Mutating an antibody against a Lysobacter DUF4019 protein

The target was a DUF4019 domain-containing protein from Lysobacter.

Target sequence: MPGMNISHDAVPHVAALIRAAFRLLEEIDNGRMLDIWERASESARRMVPPQEVATAIVPFRESQGALVSRDWVGARRDPAEPQYLRLTFQSRFAGWVGEEMVTLEQEADGIWRLAGYGVLPADALDA

Starting antibody Fv, numbered sequentially along each chain: VH: EVQLVESGGGLVQPGGSLRLSCAASGFTSFIYLIHWVRQAPGKGLEWVGWINNFNLLKDYADSVKGRFTISADTSKNTAYLQMNSLRAEDTAVYYCARNGFILVYWGQGTLVTVSS VL: DIQMTQSPSSLSASVGDRVTITCRASQDINNRLAWYQQKPGKAPKLLIYSASKLQSGVPSRFSGSGSGTDFTLTISSLQPEDFATYYCQQNYNTSITFGQGTKVEIK

A model of the two together, with the target as the first chain:
């Protein structure tokens, strides 16, 4: 069971949002990034059109290699931008370890939708 | 739609310093790694380093460690390459590139000439 | 550092020819290899990633194969616009490296 690391800015029911992020990441791992991007927040979809998802974001994830394991690390929410929740995971791929981030945006209907995805280099592969 | 523009290249004497800029336009939600890659005249591509502009992690090629520093200003969508203690072998076209560890977007490059 | 060695360093071919360029890594890099095309005076352009996956917008005459240490870029029917230098690049670790390049000249 991954550890819970919640900041002072934690959102109510954050456990459900963590589980939703795990499901989004599973879709990404299985090559369905374009499918889940159709349900991303309106602002994210305006910022990154589907053609750029196919050109940059799909190759970005596919070039990471196969997932070995993934652990939730923490959640962050900037008080200046309370509509965003940034969920961080330690993700082990064949040959390296990364820090994945999923950004969720709460839209006017109160629903939290995908607004960003990335992976950051972490420490060396000796782990 | 993503565009990268390098600037700040020029002629500098050995031992001198120069700062390059890489300004980005277009989407920013997935721009996490910014690379510098250089190409000496008539030679191949050489990776210089990268910066992650969210967590400030960086890495550099051995040939530039201790002399070059990569930084970023996320509010301006701009990365910088500070080059100190410049040597003749640093003469090259310097490109910025992104996204992740495969380089989908490239700038057009800026020429740095290190010559006495 | 993971060293990437390309061969040949240059070649000449005619329009319509099948062209093959190889890249060898100094260690097993799985399928973590990309290919780039660079025309004179221009920045490189990504062609292939993950050894064999074609980048969006790249013509299907380009293909990549290999895994482990030995990789191949193939142009099935060379066109006049394919005159360029080609580079392989490993992304197995975070200190990425490029091959030395292969210049393709059209007769």
């Amino acid at each position: 069971m991954p550890g819970m690391n919640i900041s002072h800015d934690a959102v109510p029911h954050v456990a459900a949002l963590i589980r939703a992020a795990f499901r989004l990441l599973e879709e990404i791992d299985n090559g369905r990034m374009l499918d889940i991007w159709e349900r991303a927040s309106e602002s994210a979809r305006r910022m990154v059109p589907p053609q750029e998802v196919a050109t940059a974001i799909v190759p970005f994830r596919e070039s990471q290699g196969a997932l070995v394991s993934r652990d939730w690390v923490g959640a962050r929410r900037d008080p200046a931008e309370p509509q965003y929740l940034r969920l961080t995971f330690q993700s082990r791929f064949a040959g390296w370890v990364g820090e994945e981030m999923v950004t969720l945006e709460q839209e006017a209907d109160g629903i939290w939708r995908l607004a960003g995805y990335g992976v950051l280099p972490a420490d060396a592969l000796d782990a | 739609e993503v565009q990268l523009v390098e600037s700040g290249g020029g002629l500098v004497q050995p031992g001198g310093s120069l700062r390059l800029s890489c300004a980005a336009s277009g989407f920013t939600s997935f721009i996490y790694l910014i690379h510098w890659v250089r190409q000496a005249p008539g030679k191949g591509l050489e990776w210089v380093g990268w910066i992650n502009n969210f967590n400030l992690l960086k890495d550099y090629a051995d040939s530039v460690k201790g002399r070059f520093t990569i930084s970023a200003d996320t509010s301006k969508n701009t990365a910088y390459l500070q080059m100190n203690s410049l040597r003749a072998e640093d003469t090259a076209v310097y490109y910025c590139a992104r996204n992740g560890f495969i380089l989908v977007y490239w700038g057009q490059g800026t020429l740095v000439t290190v010559s006495s | 550092d993971i060293q990437m060695t390309q061969s040949p360093s240059s070649l000449s071919a005619s329009v319509g020819d099948r062209v093959t360029i190889t890249c060898r890594a100094s260690q097993d890099i799985n399928n973590r290899l990309a290919w780039y095309q660079q025309k004179p005076g221009k920045a490189p352009k990504l062609l292939i990633y993950s050894a064999s996956k074609l980048q969006s917008g790249v013509p299907s005459r380009f293909s990549g194969s290999g895994s482990g240490t030995d990789f191949t870029l193939t142009i099935s029917s060379l066109q006049p616009e394919d005159f360029a230098t080609y580079y392989c690049q490993q992304n197995y670790n975070t200190s990425i490296t490029f091959g030395q390049g292969t210049k393709v000249e059209i007769k």

Nothing here was measured in an experiment, and the structures and binding outcomes are all predictions.

The first variant carried heavy-chain L56F, in CDR-H2, where Leu56 had no steady contact with the target. It ranked lower than the starting design and was dropped. No reliable model of its complex emerged, so the contacts could not explain why an aromatic ring fared worse than leucine.

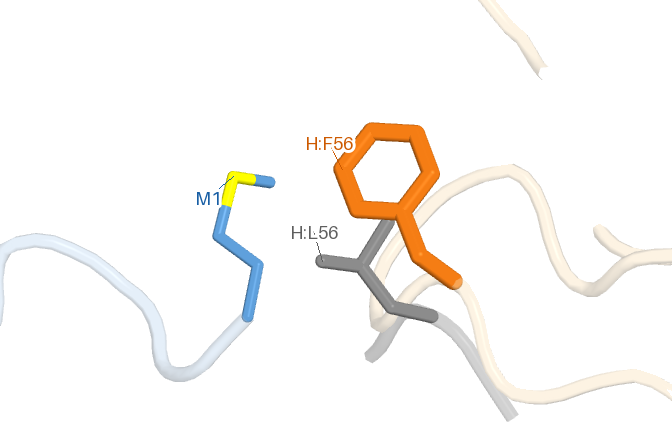
Heavy-chain L56F is shown with target Met1, with the old side chain in gray, the new one in orange and the target in blue. Throughout, dashed lines are the polar contacts of just the one model drawn; the discussion ignores those that don't recur across predictions.

Light-chain Y49M changed a framework tyrosine that lay against target Pro59 and Glu62, on a helix, and hydrogen-bonded to that glutamate. Predicted affinity fell sharply, and the tyrosine stayed. The variant could not be placed on the target with confidence. Methionine has neither a flat ring to rest on proline nor a hydroxyl to offer a carboxylate, and either loss could have mattered.

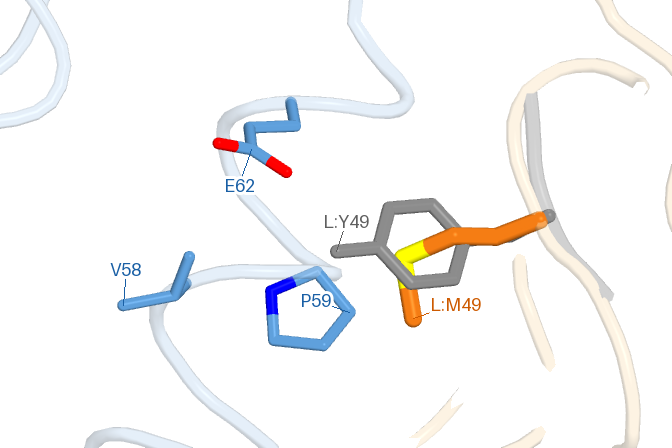
Light-chain Y49M is laid onto the earlier design's pose, beside target Val58, Pro59 and Glu62.

Back in CDR-H2, heavy-chain F54L replaced a phenylalanine that made no consistent contact with the target. This variant was predicted to bind worse than the starting design and was set aside. Its position on the target was uncertain, and no lost contact accounted for the result.

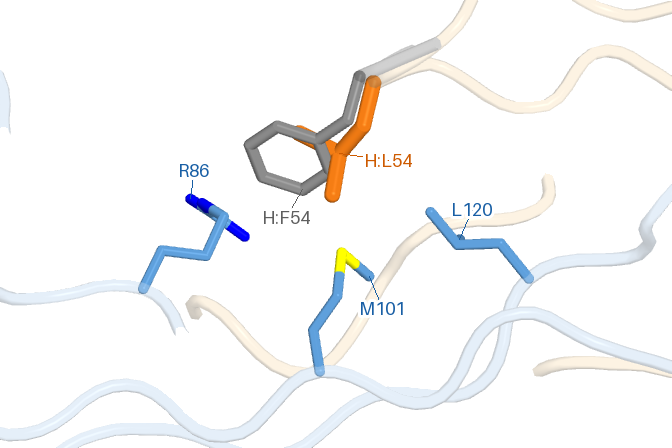
Heavy-chain F54L appears with target Arg86, Met101 and Leu120.

Light-chain Y49D put aspartate in place of the tyrosine that touched target Pro59 and hydrogen-bonded to Glu62. It was expected to be a much weaker binder than the starting design, which remained the best design so far. There was no dependable pose to inspect. As with methionine, the missing ring and hydroxyl were the likely cause, and a negative charge beside target Glu62 may have added repulsion.

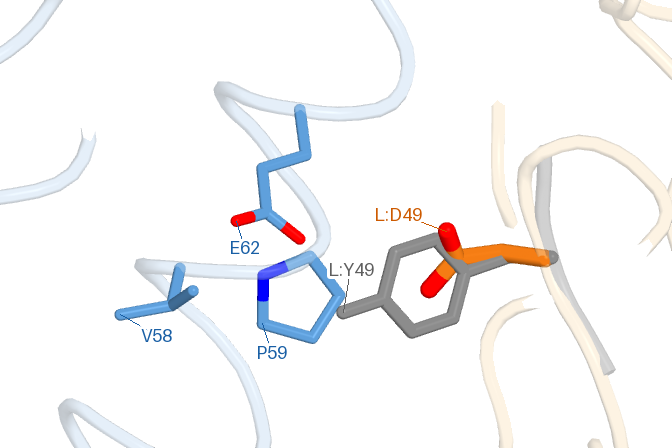
Light-chain Y49D is superimposed on the earlier design's pose, with target Val58, Pro59 and Glu62.

Heavy-chain S29H + K58T came next. Ser29, in CDR-H1, only grazed target Met47, Ala115 and Tyr117, while Lys58, in CDR-H2, had no steady partner on the target. Predicted affinity rose, and this became the best design so far, with both mutations carried forward. His29 lay against target Tyr84 and hydrogen-bonded to it, Thr58 still made no steady contact, and heavy-chain Phe54 gained a contact with target Arg76. Histidine reaches farther than serine and, like tyrosine, combines a ring with a polar group, which plausibly suited this spot on a target strand. Neither mutation was tried alone, however, so the gain belonged to the pair.

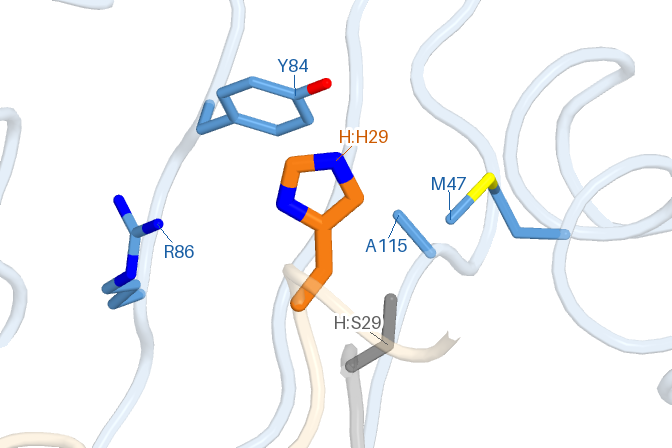
Heavy-chain S29H is shown among target Met47, Tyr84, Arg86 and Ala115.

On that background, heavy-chain N52K altered a CDR-H2 asparagine that rested against target Leu120. The variant ranked far lower and was discarded, with no binding arrangement that could be trusted. A long, charged lysine was probably hard to accommodate against leucine, which offers nothing to repay the cost of stripping water from a charge.

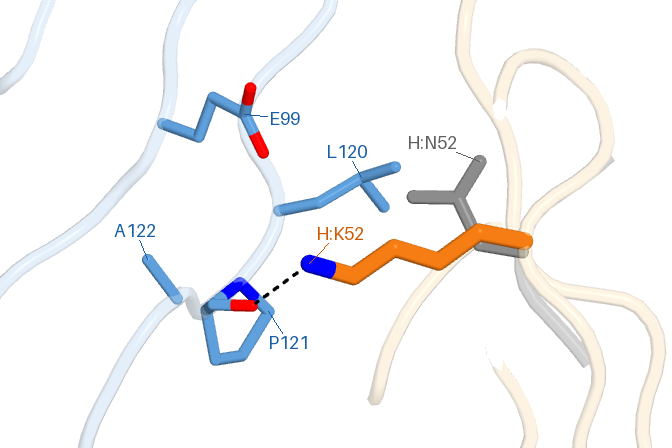
Heavy-chain N52K is drawn with target Glu99, Leu120, Pro121 and Ala122.

Light-chain Y49L introduced leucine where the framework tyrosine met target Pro59 and Glu62. It was predicted to bind much worse than the best design so far, and it was not kept. Its contacts could not be modelled reliably. With a flexible hydrophobic residue, an acid and a branched hydrophobic residue all faring badly here, the simplest inference was that the site depended on tyrosine's ring, its hydrogen bond, or both.

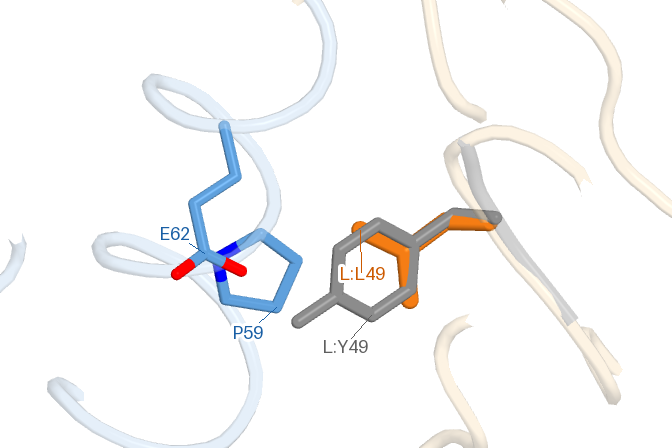
Light-chain Y49L is overlaid on the earlier design's pose, next to target Pro59 and Glu62.

Heavy-chain L57Y + G100R changed two loops together. Leu57, in CDR-H2, sat against target Ala124, and Gly100, in CDR-H3, just brushed target Phe60. Predicted affinity fell, and neither mutation was retained. The antibody adopted a different pose, in which Tyr57 only skimmed target Glu52, while Arg100 lay against target Met47 and Tyr84 and hydrogen-bonded to the backbone of Ala115. The original arrangement may have lacked room for one of the larger side chains, though their effects could not be separated. New contacts in a changed pose were no guarantee of a better design.

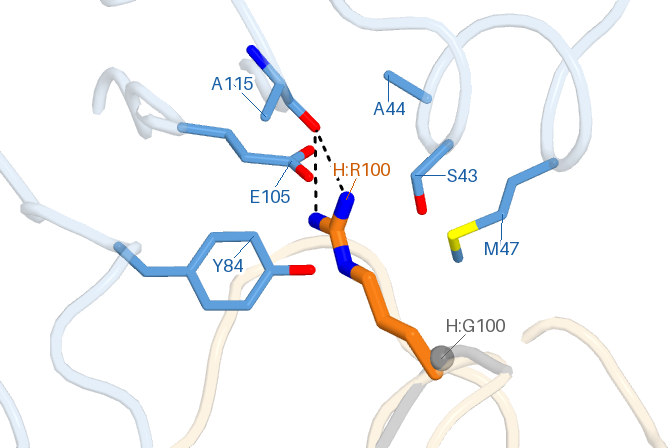
Heavy-chain G100R is shown with the old binder laid onto the new pose, near target Ser43, Ala44, Met47, Tyr84, Glu105 and Ala115.

Also in CDR-H3, heavy-chain F101L replaced a phenylalanine that pressed against target Trp96 and Pro121. This variant was expected to be a stronger binder, and it became the best design so far. Leu101 had no steady target contact in that model, so the contacts did not explain the gain. Perhaps a smaller hydrophobic side chain let the surrounding loops settle more comfortably.

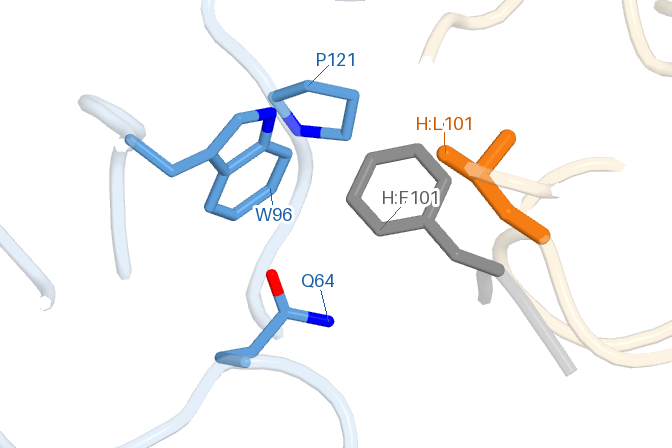
Heavy-chain F101L appears beside target Gln64, Trp96 and Pro121.

Heavy-chain N55G removed the side chain of a CDR-H2 asparagine that had only glancing contact with target Leu125. Predicted affinity fell steeply, and Asn55 was retained. The complex could not be modelled with confidence, and so faint a contact hardly explained so large a loss. Asparagine may have supported the shape or polar interactions of the loop in a way that flexible glycine could not.

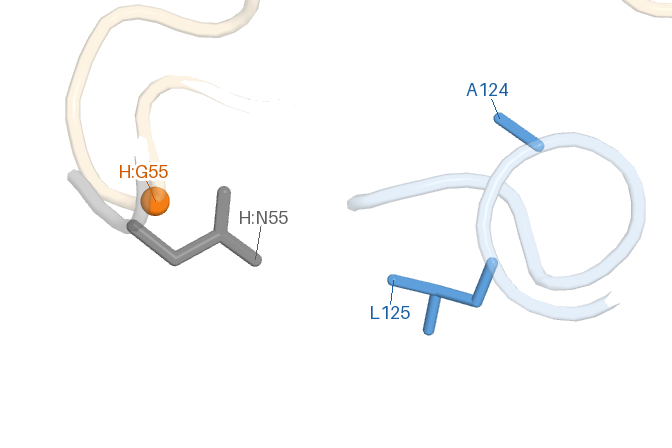
Heavy-chain N55G is drawn with target Ala124 and Leu125.

Heavy-chain N55W put tryptophan at the same position, where the asparagine lightly touched target Leu125. It ranked far below the best design so far and was dropped, again without a trustworthy pose. Since both removing and enlarging the side chain were costly, the loop probably relied on the compact, polar character of asparagine.

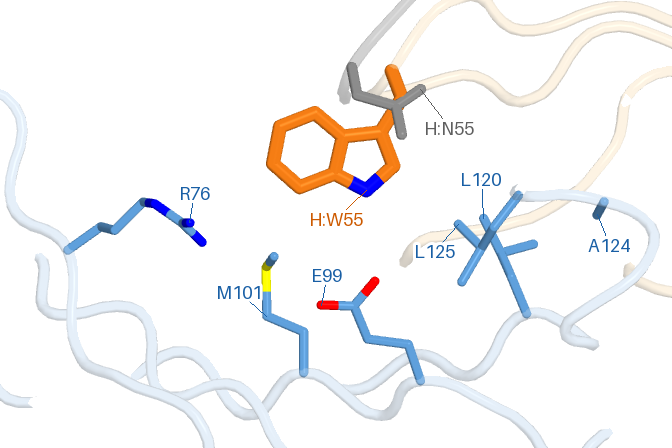
Heavy-chain N55W is shown with target Arg76, Glu99, Met101, Leu120, Ala124 and Leu125.

In CDR-H1, heavy-chain L33K exchanged a leucine that nestled against target Leu120. The variant was expected to be a far weaker binder, so the leucine stayed. No reliable contacts could be assigned to the lysine. The result echoed heavy-chain N52K and suggested that the nonpolar patch around target Leu120 was a poor place to bury a charge.

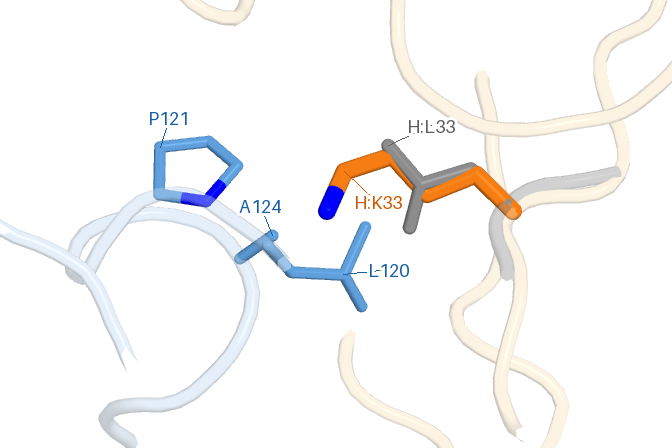
Heavy-chain L33K is laid onto the earlier design's pose, with target Leu120, Pro121 and Ala124.

Heavy-chain F27W changed a CDR-H1 phenylalanine that contacted target Met47 and Val48. It was predicted to bind better and became the best design so far. Trp27 kept those contacts and also reached target Glu52, Ala56 and Ile57. The broader indole ring probably covered more of this mostly hydrophobic, largely helical surface while preserving the aromatic character of the position.

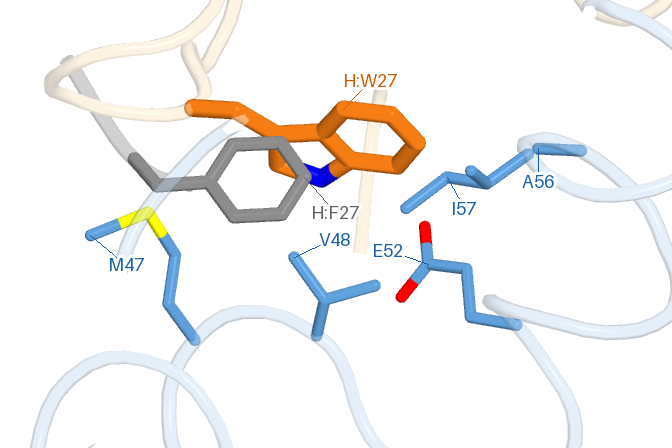
Heavy-chain F27W appears among target Met47, Val48, Glu52, Ala56 and Ile57.

Heavy-chain T28R + F30W altered the same loop. Thr28 lay against target Met47, and Phe30 sat among target Trp37, Val48, Ile57, Gly116 and Tyr117. The pair ranked lower and was not carried forward. Arg28 formed a salt bridge with target Glu81, and Trp30 kept the phenylalanine's partners while adding target Met33. Meanwhile, heavy-chain Trp27 gained contacts with target Ser43 and Ala44 and a hydrogen bond to the backbone of Ala115, but lost touch with target Glu52. The backbone hydrogen bonds from heavy-chain Glu1 and Val2 to that glutamate disappeared as well. The bulkier residues may have shifted the loop at a cost greater than the new contacts repaid, although neither mutation could be blamed alone.

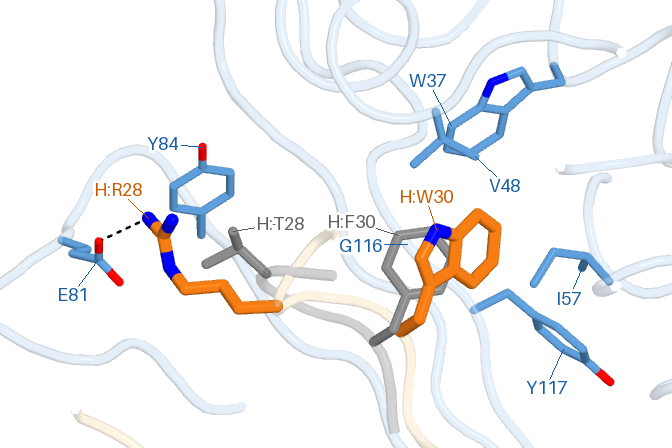
Heavy-chain T28R + F30W is shown with target Trp37, Val48, Ile57, Glu81, Tyr84, Gly116 and Tyr117.

The best design overall therefore carried heavy-chain F27W + S29H + K58T + F101L, with the light chain unchanged. It was predicted to bind far better than the starting design, and its interface was modelled with moderate confidence.

Final antibody Fv: VH: EVQLVESGGGLVQPGGSLRLSCAASGWTHFIYLIHWVRQAPGKGLEWVGWINNFNLLTDYADSVKGRFTISADTSKNTAYLQMNSLRAEDTAVYYCARNGLILVYWGQGTLVTVSS VL: DIQMTQSPSSLSASVGDRVTITCRASQDINNRLAWYQQKPGKAPKLLIYSASKLQSGVPSRFSGSGSGTDFTLTISSLQPEDFATYYCQQNYNTSITFGQGTKVEIK

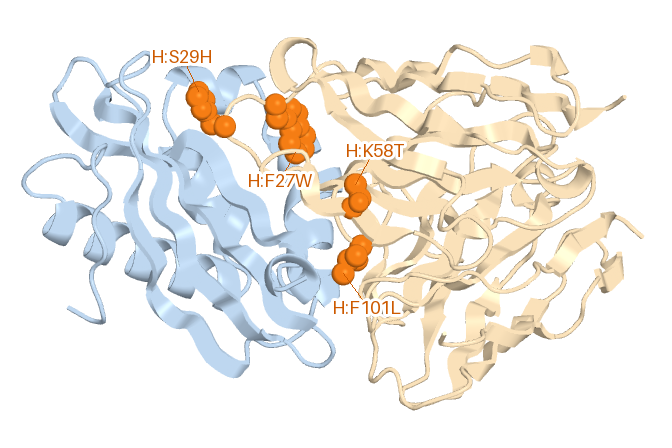
The whole final complex is shown with the target in pale blue, the antibody in pale orange and the side chains that differ from the start as orange spheres.

So what did this target want from a binder? In heavy-chain CDR-H1, the predictions favored rings matched to their sites. Trp27 spread across the target surface around Met47, Val48 and Ile57, and heavy-chain Phe30 sat against target Trp37 and Tyr117. Heavy-chain His29 met target Tyr84, though it was favored only as part of a pair with K58T. Beside them, the start of the heavy-chain backbone and heavy-chain Tyr105 hydrogen-bonded to target Glu52.

Around target Leu120 and Pro121, the predictions favored uncharged side chains, supplied by heavy-chain Leu33, Trp50 and Asn52. Nearby in the heavy chain they preferred an aromatic Phe54, which ended up against target Arg86 and Met101, and a small, polar Asn55, which hydrogen-bonded to target Glu99 in the final model. Leucine was preferred to phenylalanine at heavy-chain positions 56 and 101, and in that model Leu101 touched target Trp96. On the target helix bearing Pro59 and Glu62, the predictions strongly favored light-chain Tyr49, with its ring and hydroxyl, while light-chain Lys53 formed a salt bridge to the same glutamate.

The changes they disfavored most were replacing that tyrosine, putting lysine against target Leu120, and swapping heavy-chain Asn55 for a tiny or very large residue. They also went against paired enlargements that won new contacts while disturbing the pose or the hydrogen bonds already in place.